Designing a small binder for Hcp

The target is Hcp from Plastoroseomonas, the protein that forms the tube of the type VI secretion system.

Target sequence, possibly a single domain: MPILMKFEGSDGTVDSQGYDKYILLEDVEWGVERNLDSVGADANNRARPTVQHVKIVKLLDFATSNLMNELLTNKLNRSVIIDWVRTNKTGQLEAYARLTLTDSTMTKYKLAMAGDRPVDTWMIGFKQFELKTWTWSNDSAGDSASANYDLYQGR

Starting binder, 93 residues: DDEFALDQGEMEKIMEKLNALVEKQNIEAIEEFKKELQKILKKLKEAYDEDEGNEQIARQIYILENILDLLETMLKVLKEEEEEDDDDDDDDD

Co-folded model of the target and the binder:
Amino acid sequence: MPILMKFEGSDGTVDSQGYDKYILLEDVEWGVERNLDSVGADANNRARPTVQHVKIVKLLDFATSNLMNELLTNKLNRSVIIDWVRTNKTGQLEAYARLTLTDSTMTKYKLAMAGDRPVDTWMIGFKQFELKTWTWSNDSAGDSASANYDLYQGR
Amino acid sequence: DDEFALDQGEMEKIMEKLNALVEKQNIEAIEEFKKELQKILKKLKEAYDEDEGNEQIARQIYILENILDLLETMLKVLKEEEEEDDDDDDDDD
Repeated sequence: MPILMKFEGSDGTVDSQGYDKYILLEDVEWGVERNLDSVGADANNRARPTVQHVKIVKLLDFATSNLMNELLTNKLNRSVIIDWVRTNKTGQLEAYARLTLTDSTMTKYKLAMAGDRPVDTWMIGFKQFELKTWTWSNDSAGDSASANYDLYQGR
Repeated sequence: DDEFALDQGEMEKIMEKLNALVEKQNIEAIEEFKKELQKILKKLKEAYDEDEGNEQIARQIYILENILDLLETMLKVLKEEEEEDDDDDDDDD
């Protein structure tokens, strides 16, 4: 199932309806954790979570130069949308999960070969995120639920 | 043997050198590597003209064109930083 990204100011090669000029991703790694002290468990339940930067993996393509420019010029306050998509019963792409990153910046780049394919790895930092998911009933999108967090405010 | 396509080891050396250039950001080294890749790309395009069905050569042309575009972007940004760091009135002297 494809993962599609819109990075503000950086066009990709996707030309699917609803996702024109999105960047095709091969993988996304992201996590949130909170360490709990085994002593004084109630005090640890108030500890702020640690929110990881988002790691994305894509094939080297046209978008690489634009994202490199983001990194090298230290551009800030970018909007980033990452959609996990599926094909609905009419053959159209619809998101079943969406990660929206607010006030984002590109922070790291690494290139490697994966077999015979050159692969770009990028890290994205951000001030806020929203993770949105949809329910599915009879192959149609239903209700959605979301979680939001502001890293600077800790809420 | 003298195949026109780059082998795995040659591609990996290109990637390693690119990563090093990204880290060190040396304009002269980037320009030198760009010239080296332009020569390789020219040979690949000539080989592709003789064997237009060769998907491996076509893929390598695509990869090198994107790497060259990446090197051009790096040069543009680094040369602009050099111009902005020219201390015309900041009393850094």

The site spans a target helix around Met68, a strand around Leu111 and neighbouring loops. The binder faces it mainly with helices 1 and 3. All structures and binding outcomes here are computed, not measured. Each trial makes replacements in the incumbent, the best binder so far, and is compared with it.

1. What does V22W+T73Q do to the interaction? Prediction: it loosens it. Binder Val22 packs against target Met68 and Tyr109, and binder Thr73 against target Ser65. The variant has no reliable pose. Larger side chains may crowd these spots, but neither can be blamed alone.

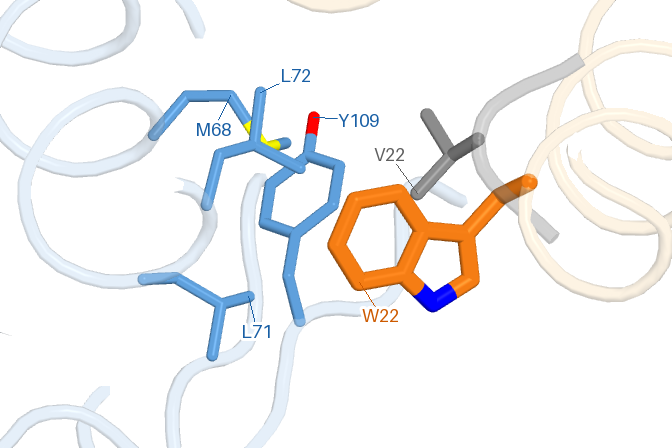
V22W near target Met68, Leu71, Leu72 and Tyr109, with the old side chain gray, the new orange and the target blue. Throughout, dashed lines are the polar contacts of just the one model drawn; some don't hold up in repeat predictions, and the text doesn't count them.

2. Does binding rise after M15L? Prediction: no, it stays flat. Leucine keeps methionine's contacts with target Leu111 and Met113 and trades Pro118 for Ala112, while binder Met11 reaches target Met113. Either hydrophobic side chain seems to serve.

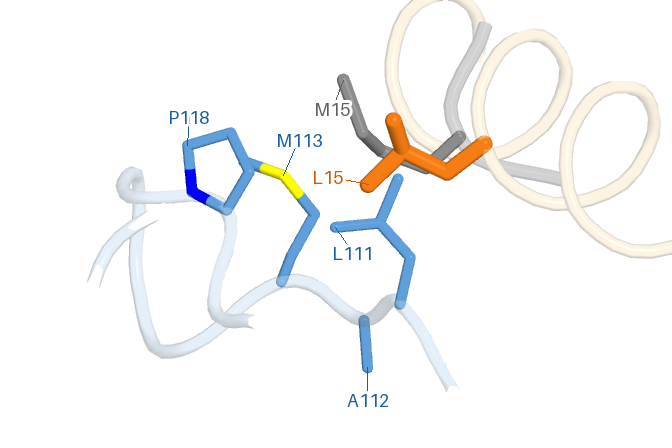
M15L beside target Leu111, Ala112, Met113 and Pro118.

3. Does E12F+L18E help or harm binding? Prediction: it harms. Binder Glu12 only grazes target Met113, whereas binder Leu18 rests on target Leu111. No convincing complex emerges. A charge against that leucine is a plausible cost, though the phenylalanine may contribute.

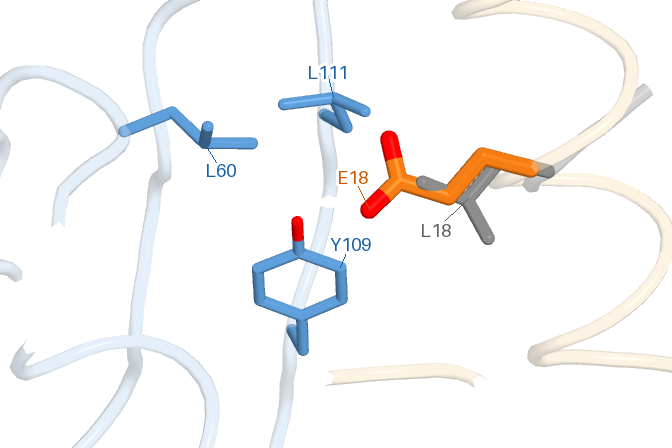
L18E overlaid on the earlier pose, near target Leu60, Tyr109 and Leu111.

4. True or false: would I67L+L70Y outperform the incumbent? Prediction: false, it would underperform. Binder Ile67 brushes target Leu60, while binder Leu70 lies against target Thr64 and Met68. The variant's placement is uncertain, perhaps because tyrosine is too bulky here.

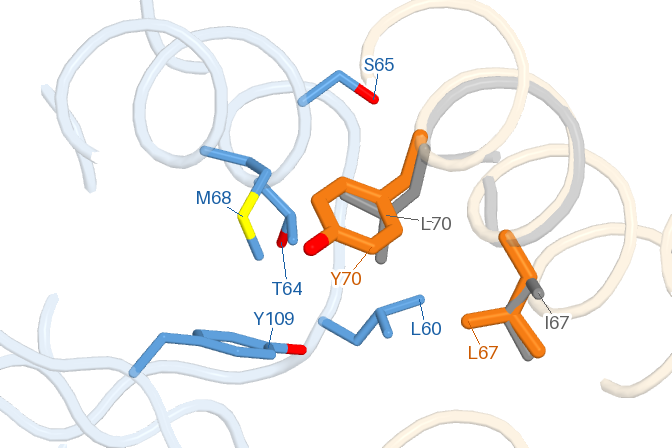
I67L+L70Y overlaid on the earlier pose, near target Thr64, Ser65 and Met68.

5. Does D69E leave binding unchanged? Prediction: yes, essentially. Binder Asp69 hydrogen-bonds to target Ser65, which the longer glutamate hardly reaches, and binder Met11 gains contact with target Met113. The hydrogen bond appears dispensable.

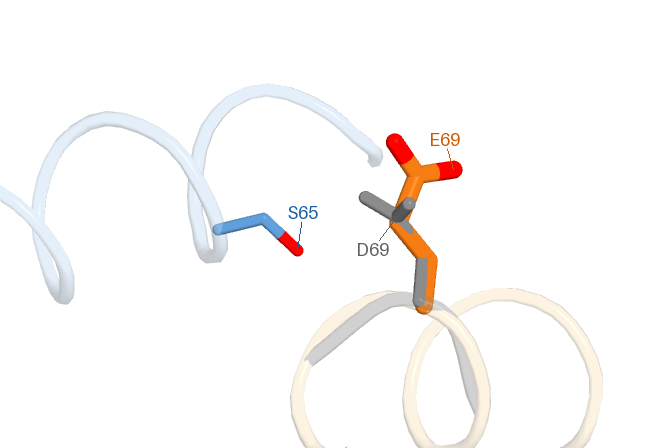
D69E beside target Ser65.

6. What does N66L do to the interaction? Prediction: it tightens it greatly, making this the incumbent. Leucine gives up asparagine's hydrogen bond to the backbone of target Phe62 but still packs against target Leu60 and Asp61. Binder Met11 also meets target Met113. Burying a nonpolar side chain beside Leu60 probably outweighs the lost bond.

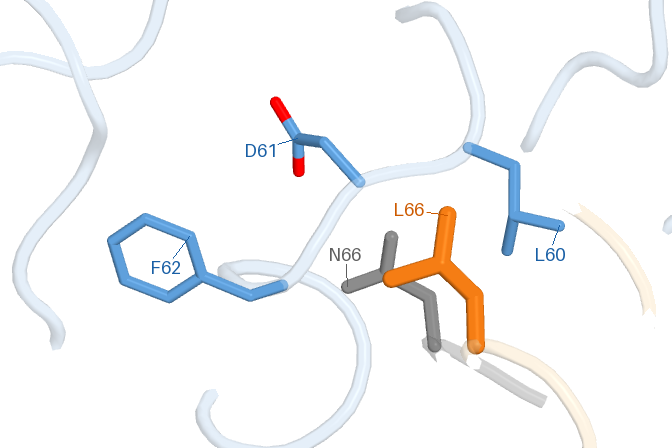
N66L beside target Leu60, Asp61 and Phe62.

7. Does binding rise after D69Q+L70T? Prediction: yes, and both replacements are kept. Gln69 leans on target Ser65 instead of hydrogen-bonding, and the smaller Thr70 keeps target Met68 but leaves Thr64. Binder Leu18, Ile67 and Thr73 gain target Tyr109, Leu111 and Asn69 respectively, while the Met11 contact lapses. The helices may settle closer, though the credit cannot be divided.

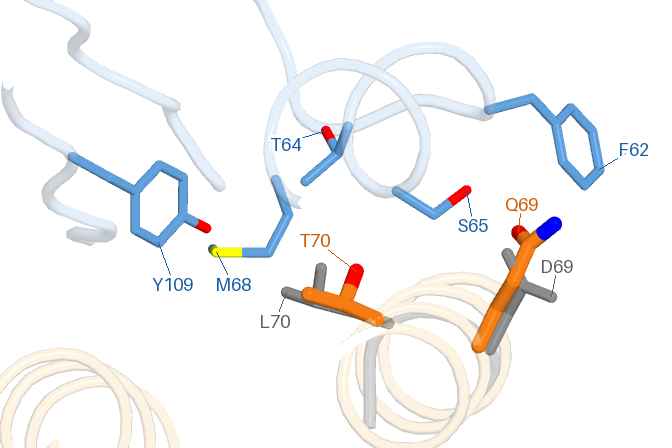
D69Q+L70T near target Thr64, Ser65 and Met68.

8. Does T73I help or harm binding? Prediction: it harms. Isoleucine touches target Ser65 and Asn69 just as threonine does, so the contacts offer no explanation. Its extra bulk may suit this polar spot poorly.

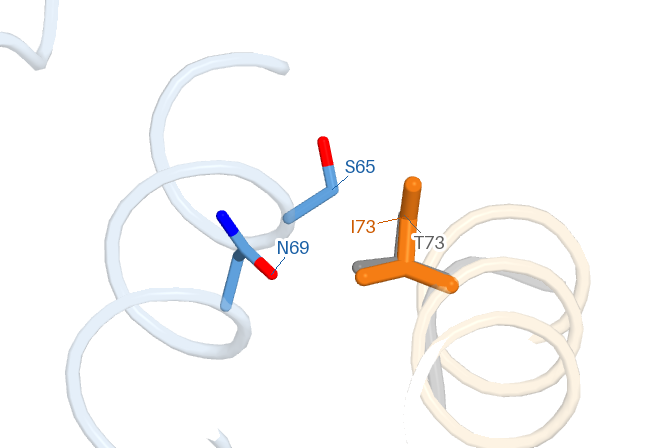
T73I beside target Ser65 and Asn69.

9. True or false: would V22H+I63S outperform the incumbent? Prediction: false, it would fall short. His22 keeps target Met68 and Tyr109 and adds Leu71, but Ser63 only skims target Pro118, where isoleucine packs. Binder Met11 and Ile67 also gain contacts. Both replacements put polar groups against hydrophobic surface, which may cancel those gains and more.

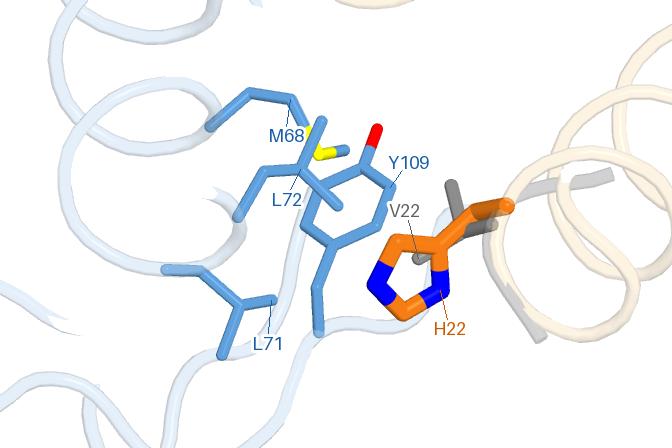
V22H among target Met68, Leu71, Leu72 and Tyr109.

10. Does T70V leave binding unchanged? Prediction: yes, about unchanged. Valine, shaped like threonine, keeps target Met68 and adds Thr64, while binder Leu18 loses target Tyr109. Threonine's hydroxyl seems unnecessary.

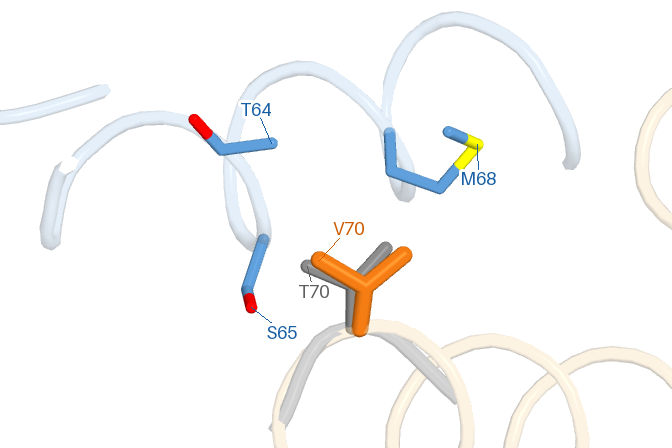
T70V beside target Thr64, Ser65 and Met68.

11. What does Q69N do to the interaction? Prediction: nothing notable. The shorter amide hydrogen-bonds to target Ser65 where glutamine simply packs. Again, this bond seems to be worth little.

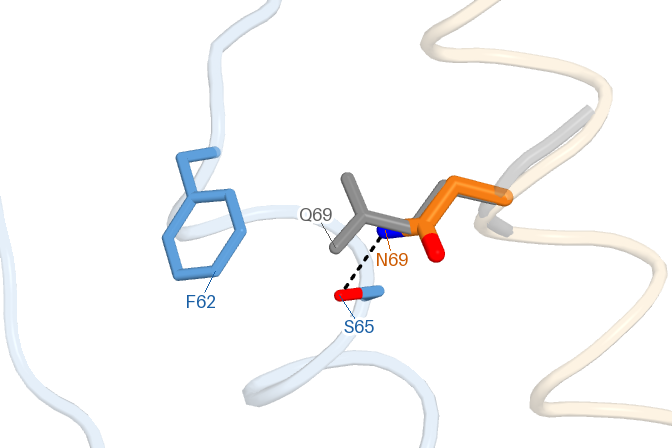
Q69N near target Phe62 and Ser65.

12. Does binding rise after L18Y+V22M? Prediction: no, it falls sharply. Binder Leu18 and Val22 together cover target Leu111, Tyr109 and Met68. With both enlarged, no dependable pose is found, suggesting limited room on this patch.

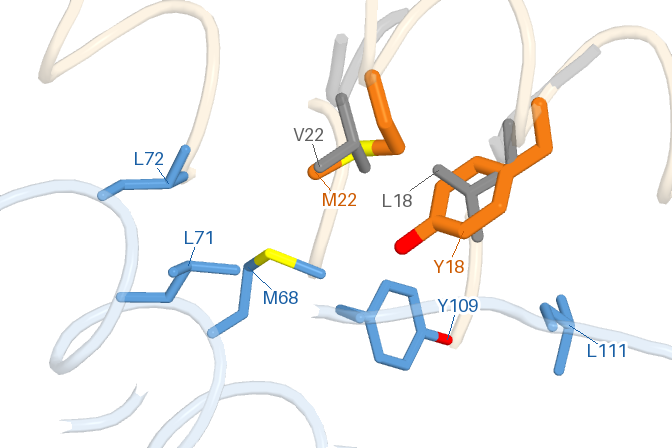
L18Y+V22M near target Met68, Tyr109 and Leu111.

13. Does L18E+V77L help or harm binding? Prediction: it harms. Glu18 hydrogen-bonds to target Tyr109 but abandons Leu111. Leu77 adds target Asn69 to valine's Leu72 and Thr73, yet binder Thr73 loses target Ser65 and Asn69, and binder Met74 loses target Met68. Lost hydrophobic cover, a displaced helix 3, or both could be responsible.

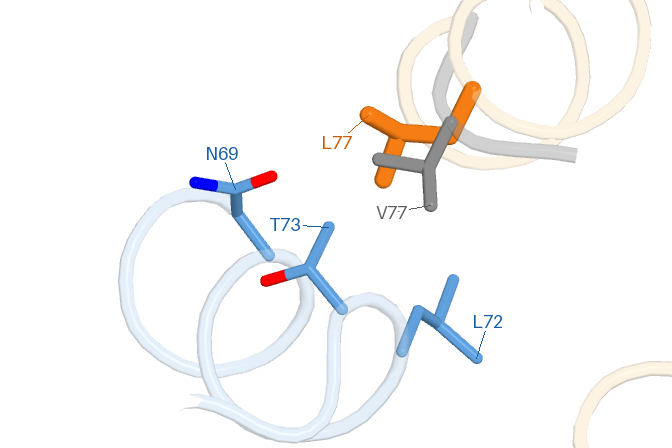
V77L beside target Asn69, Leu72 and Thr73.

14. True or false: would Q8G+I67R outperform the incumbent? Prediction: false, it would do far worse. Binder Gln8 hydrogen-bonds to the backbone of target Gly115, and binder Ile67 sits against target Leu111. The variant finds no trustworthy pose. Glycine removes that bond and may weaken helix 1, while arginine brings a long, charged side chain into a hydrophobic spot.

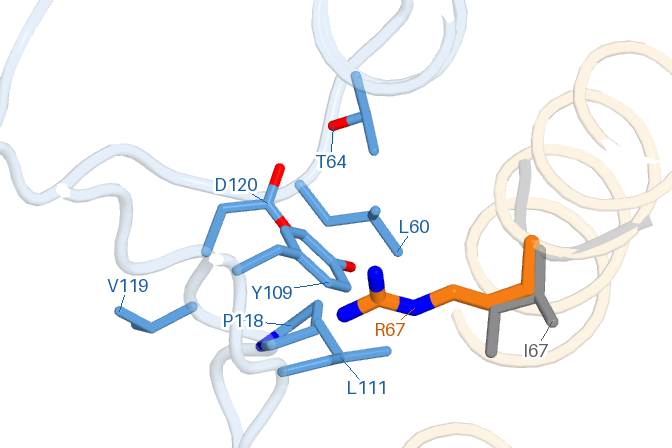
I67R overlaid on the earlier pose, near target Leu60, Tyr109, Leu111 and Pro118.

15. Does M15A+E55K leave binding unchanged? Prediction: no, it goes up, and the pair joins the incumbent. Ala15 keeps target Leu111 and Met113 but releases Ala112 and Pro118. Binder position 55 makes no lasting contact before or after. Binder Gln8 now hydrogen-bonds to the backbone of target Met113, binder Met11 packs on that residue, and binder Arg59 meets target Asp116. Alanine may let the target loop approach, or lysine may favor its acidic character from a distance. Neither is tested alone.

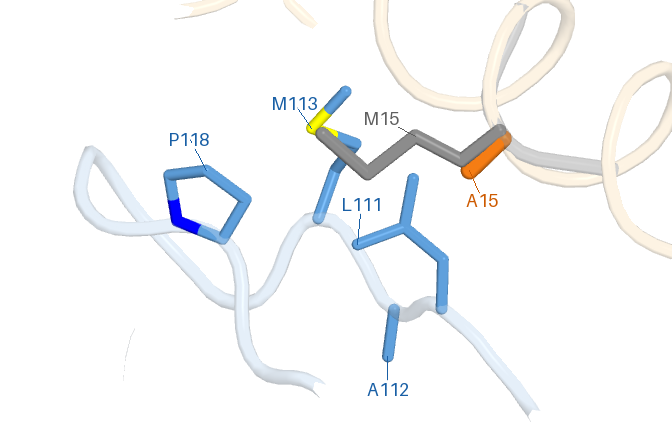
M15A beside target Leu111, Ala112, Met113 and Pro118.

16. What does Q25R do to the interaction? Prediction: it holds steady. Glutamine packs against target Leu72, whereas arginine hydrogen-bonds to its backbone, and binder Tyr62 loses target Phe62. This binder loop position seems to accept either polar residue.

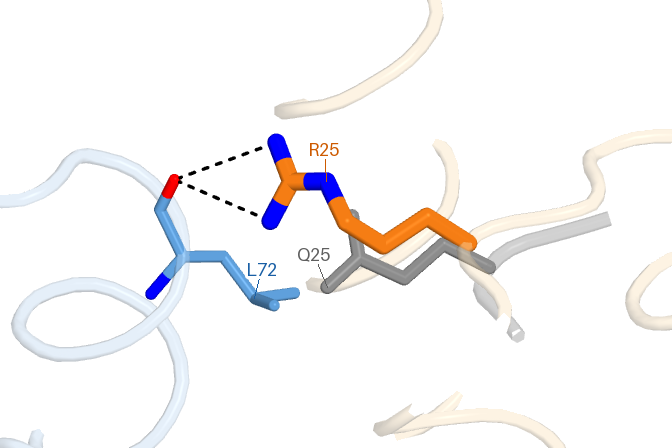
Q25R beside target Leu72.

17. Does binding rise after E81N? Prediction: no, it stays level. Glutamate only grazes target Leu72 and Thr73, and asparagine grazes just Leu72, so little seems to be at stake.

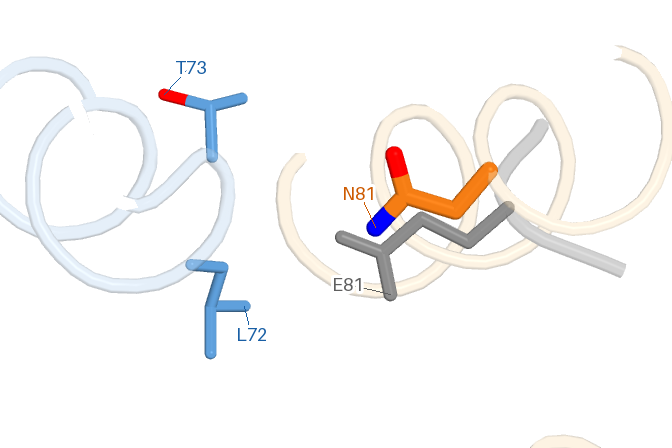
E81N near target Leu72 and Thr73.

18. Does T73V help or harm binding? Prediction: neither, really. Valine retains target Ser65 and Asn69, though binder Tyr62 loses target Phe62. Since valine is tolerated and isoleucine is not, size probably matters more here than the hydroxyl.

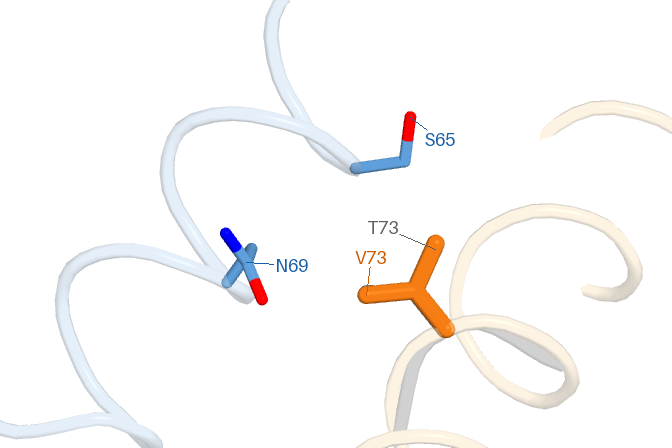
T73V beside target Ser65 and Asn69.

The best design overall comes from trial 15 and carries M15A+E55K+N66L+D69Q+L70T. Its modelled interface is confident, and it is predicted to bind far better than the starting binder.

Final sequence: DDEFALDQGEMEKIAEKLNALVEKQNIEAIEEFKKELQKILKKLKEAYDEDEGNKQIARQIYILELILQTLETMLKVLKEEEEEDDDDDDDDD

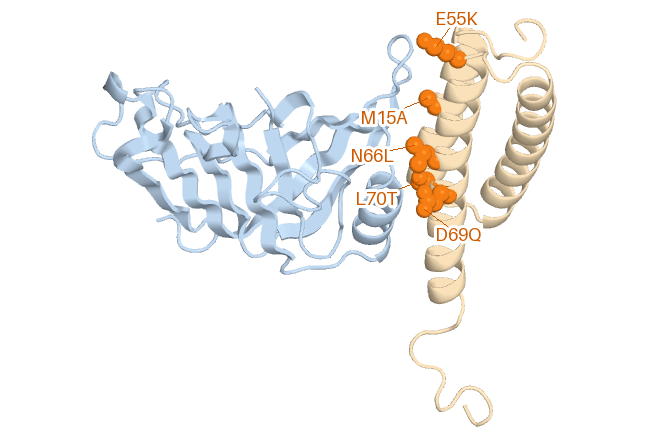
The final complex, with the target pale blue, the binder pale orange and side chains that differ from the start as orange spheres.

What does this target want from a binder? The predictions favor modestly sized hydrophobic side chains over its nonpolar surface. The clearest case is binder Leu66 against target Leu60, Asp61 and Phe62. Binder Leu18, Val22, Ile63 and Ile67 cover target Tyr109, Leu111, Met68 and Pro118, while binder Met74 and Val77 cover target Leu72.

Compact residues suit binder positions 70 and 73, where threonine and valine perform alike. Alanine at 15 is favored together with lysine at 55. Polar anchors complete the modelled interface: binder Gln8 and Asn19 bond to the backbone of target Met113 and Leu111, and binder Arg59 forms a salt bridge with target Asp116. Binder positions 25, 69 and 81 tolerate the polar alternatives tried.

The predictions disfavor isoleucine at binder position 73 and, on evidence from paired replacements only, bulk at 18, 22 and 70, charge at 18 and 67, and serine at 63. An added hydrogen bond alone is no reason to expect tighter binding.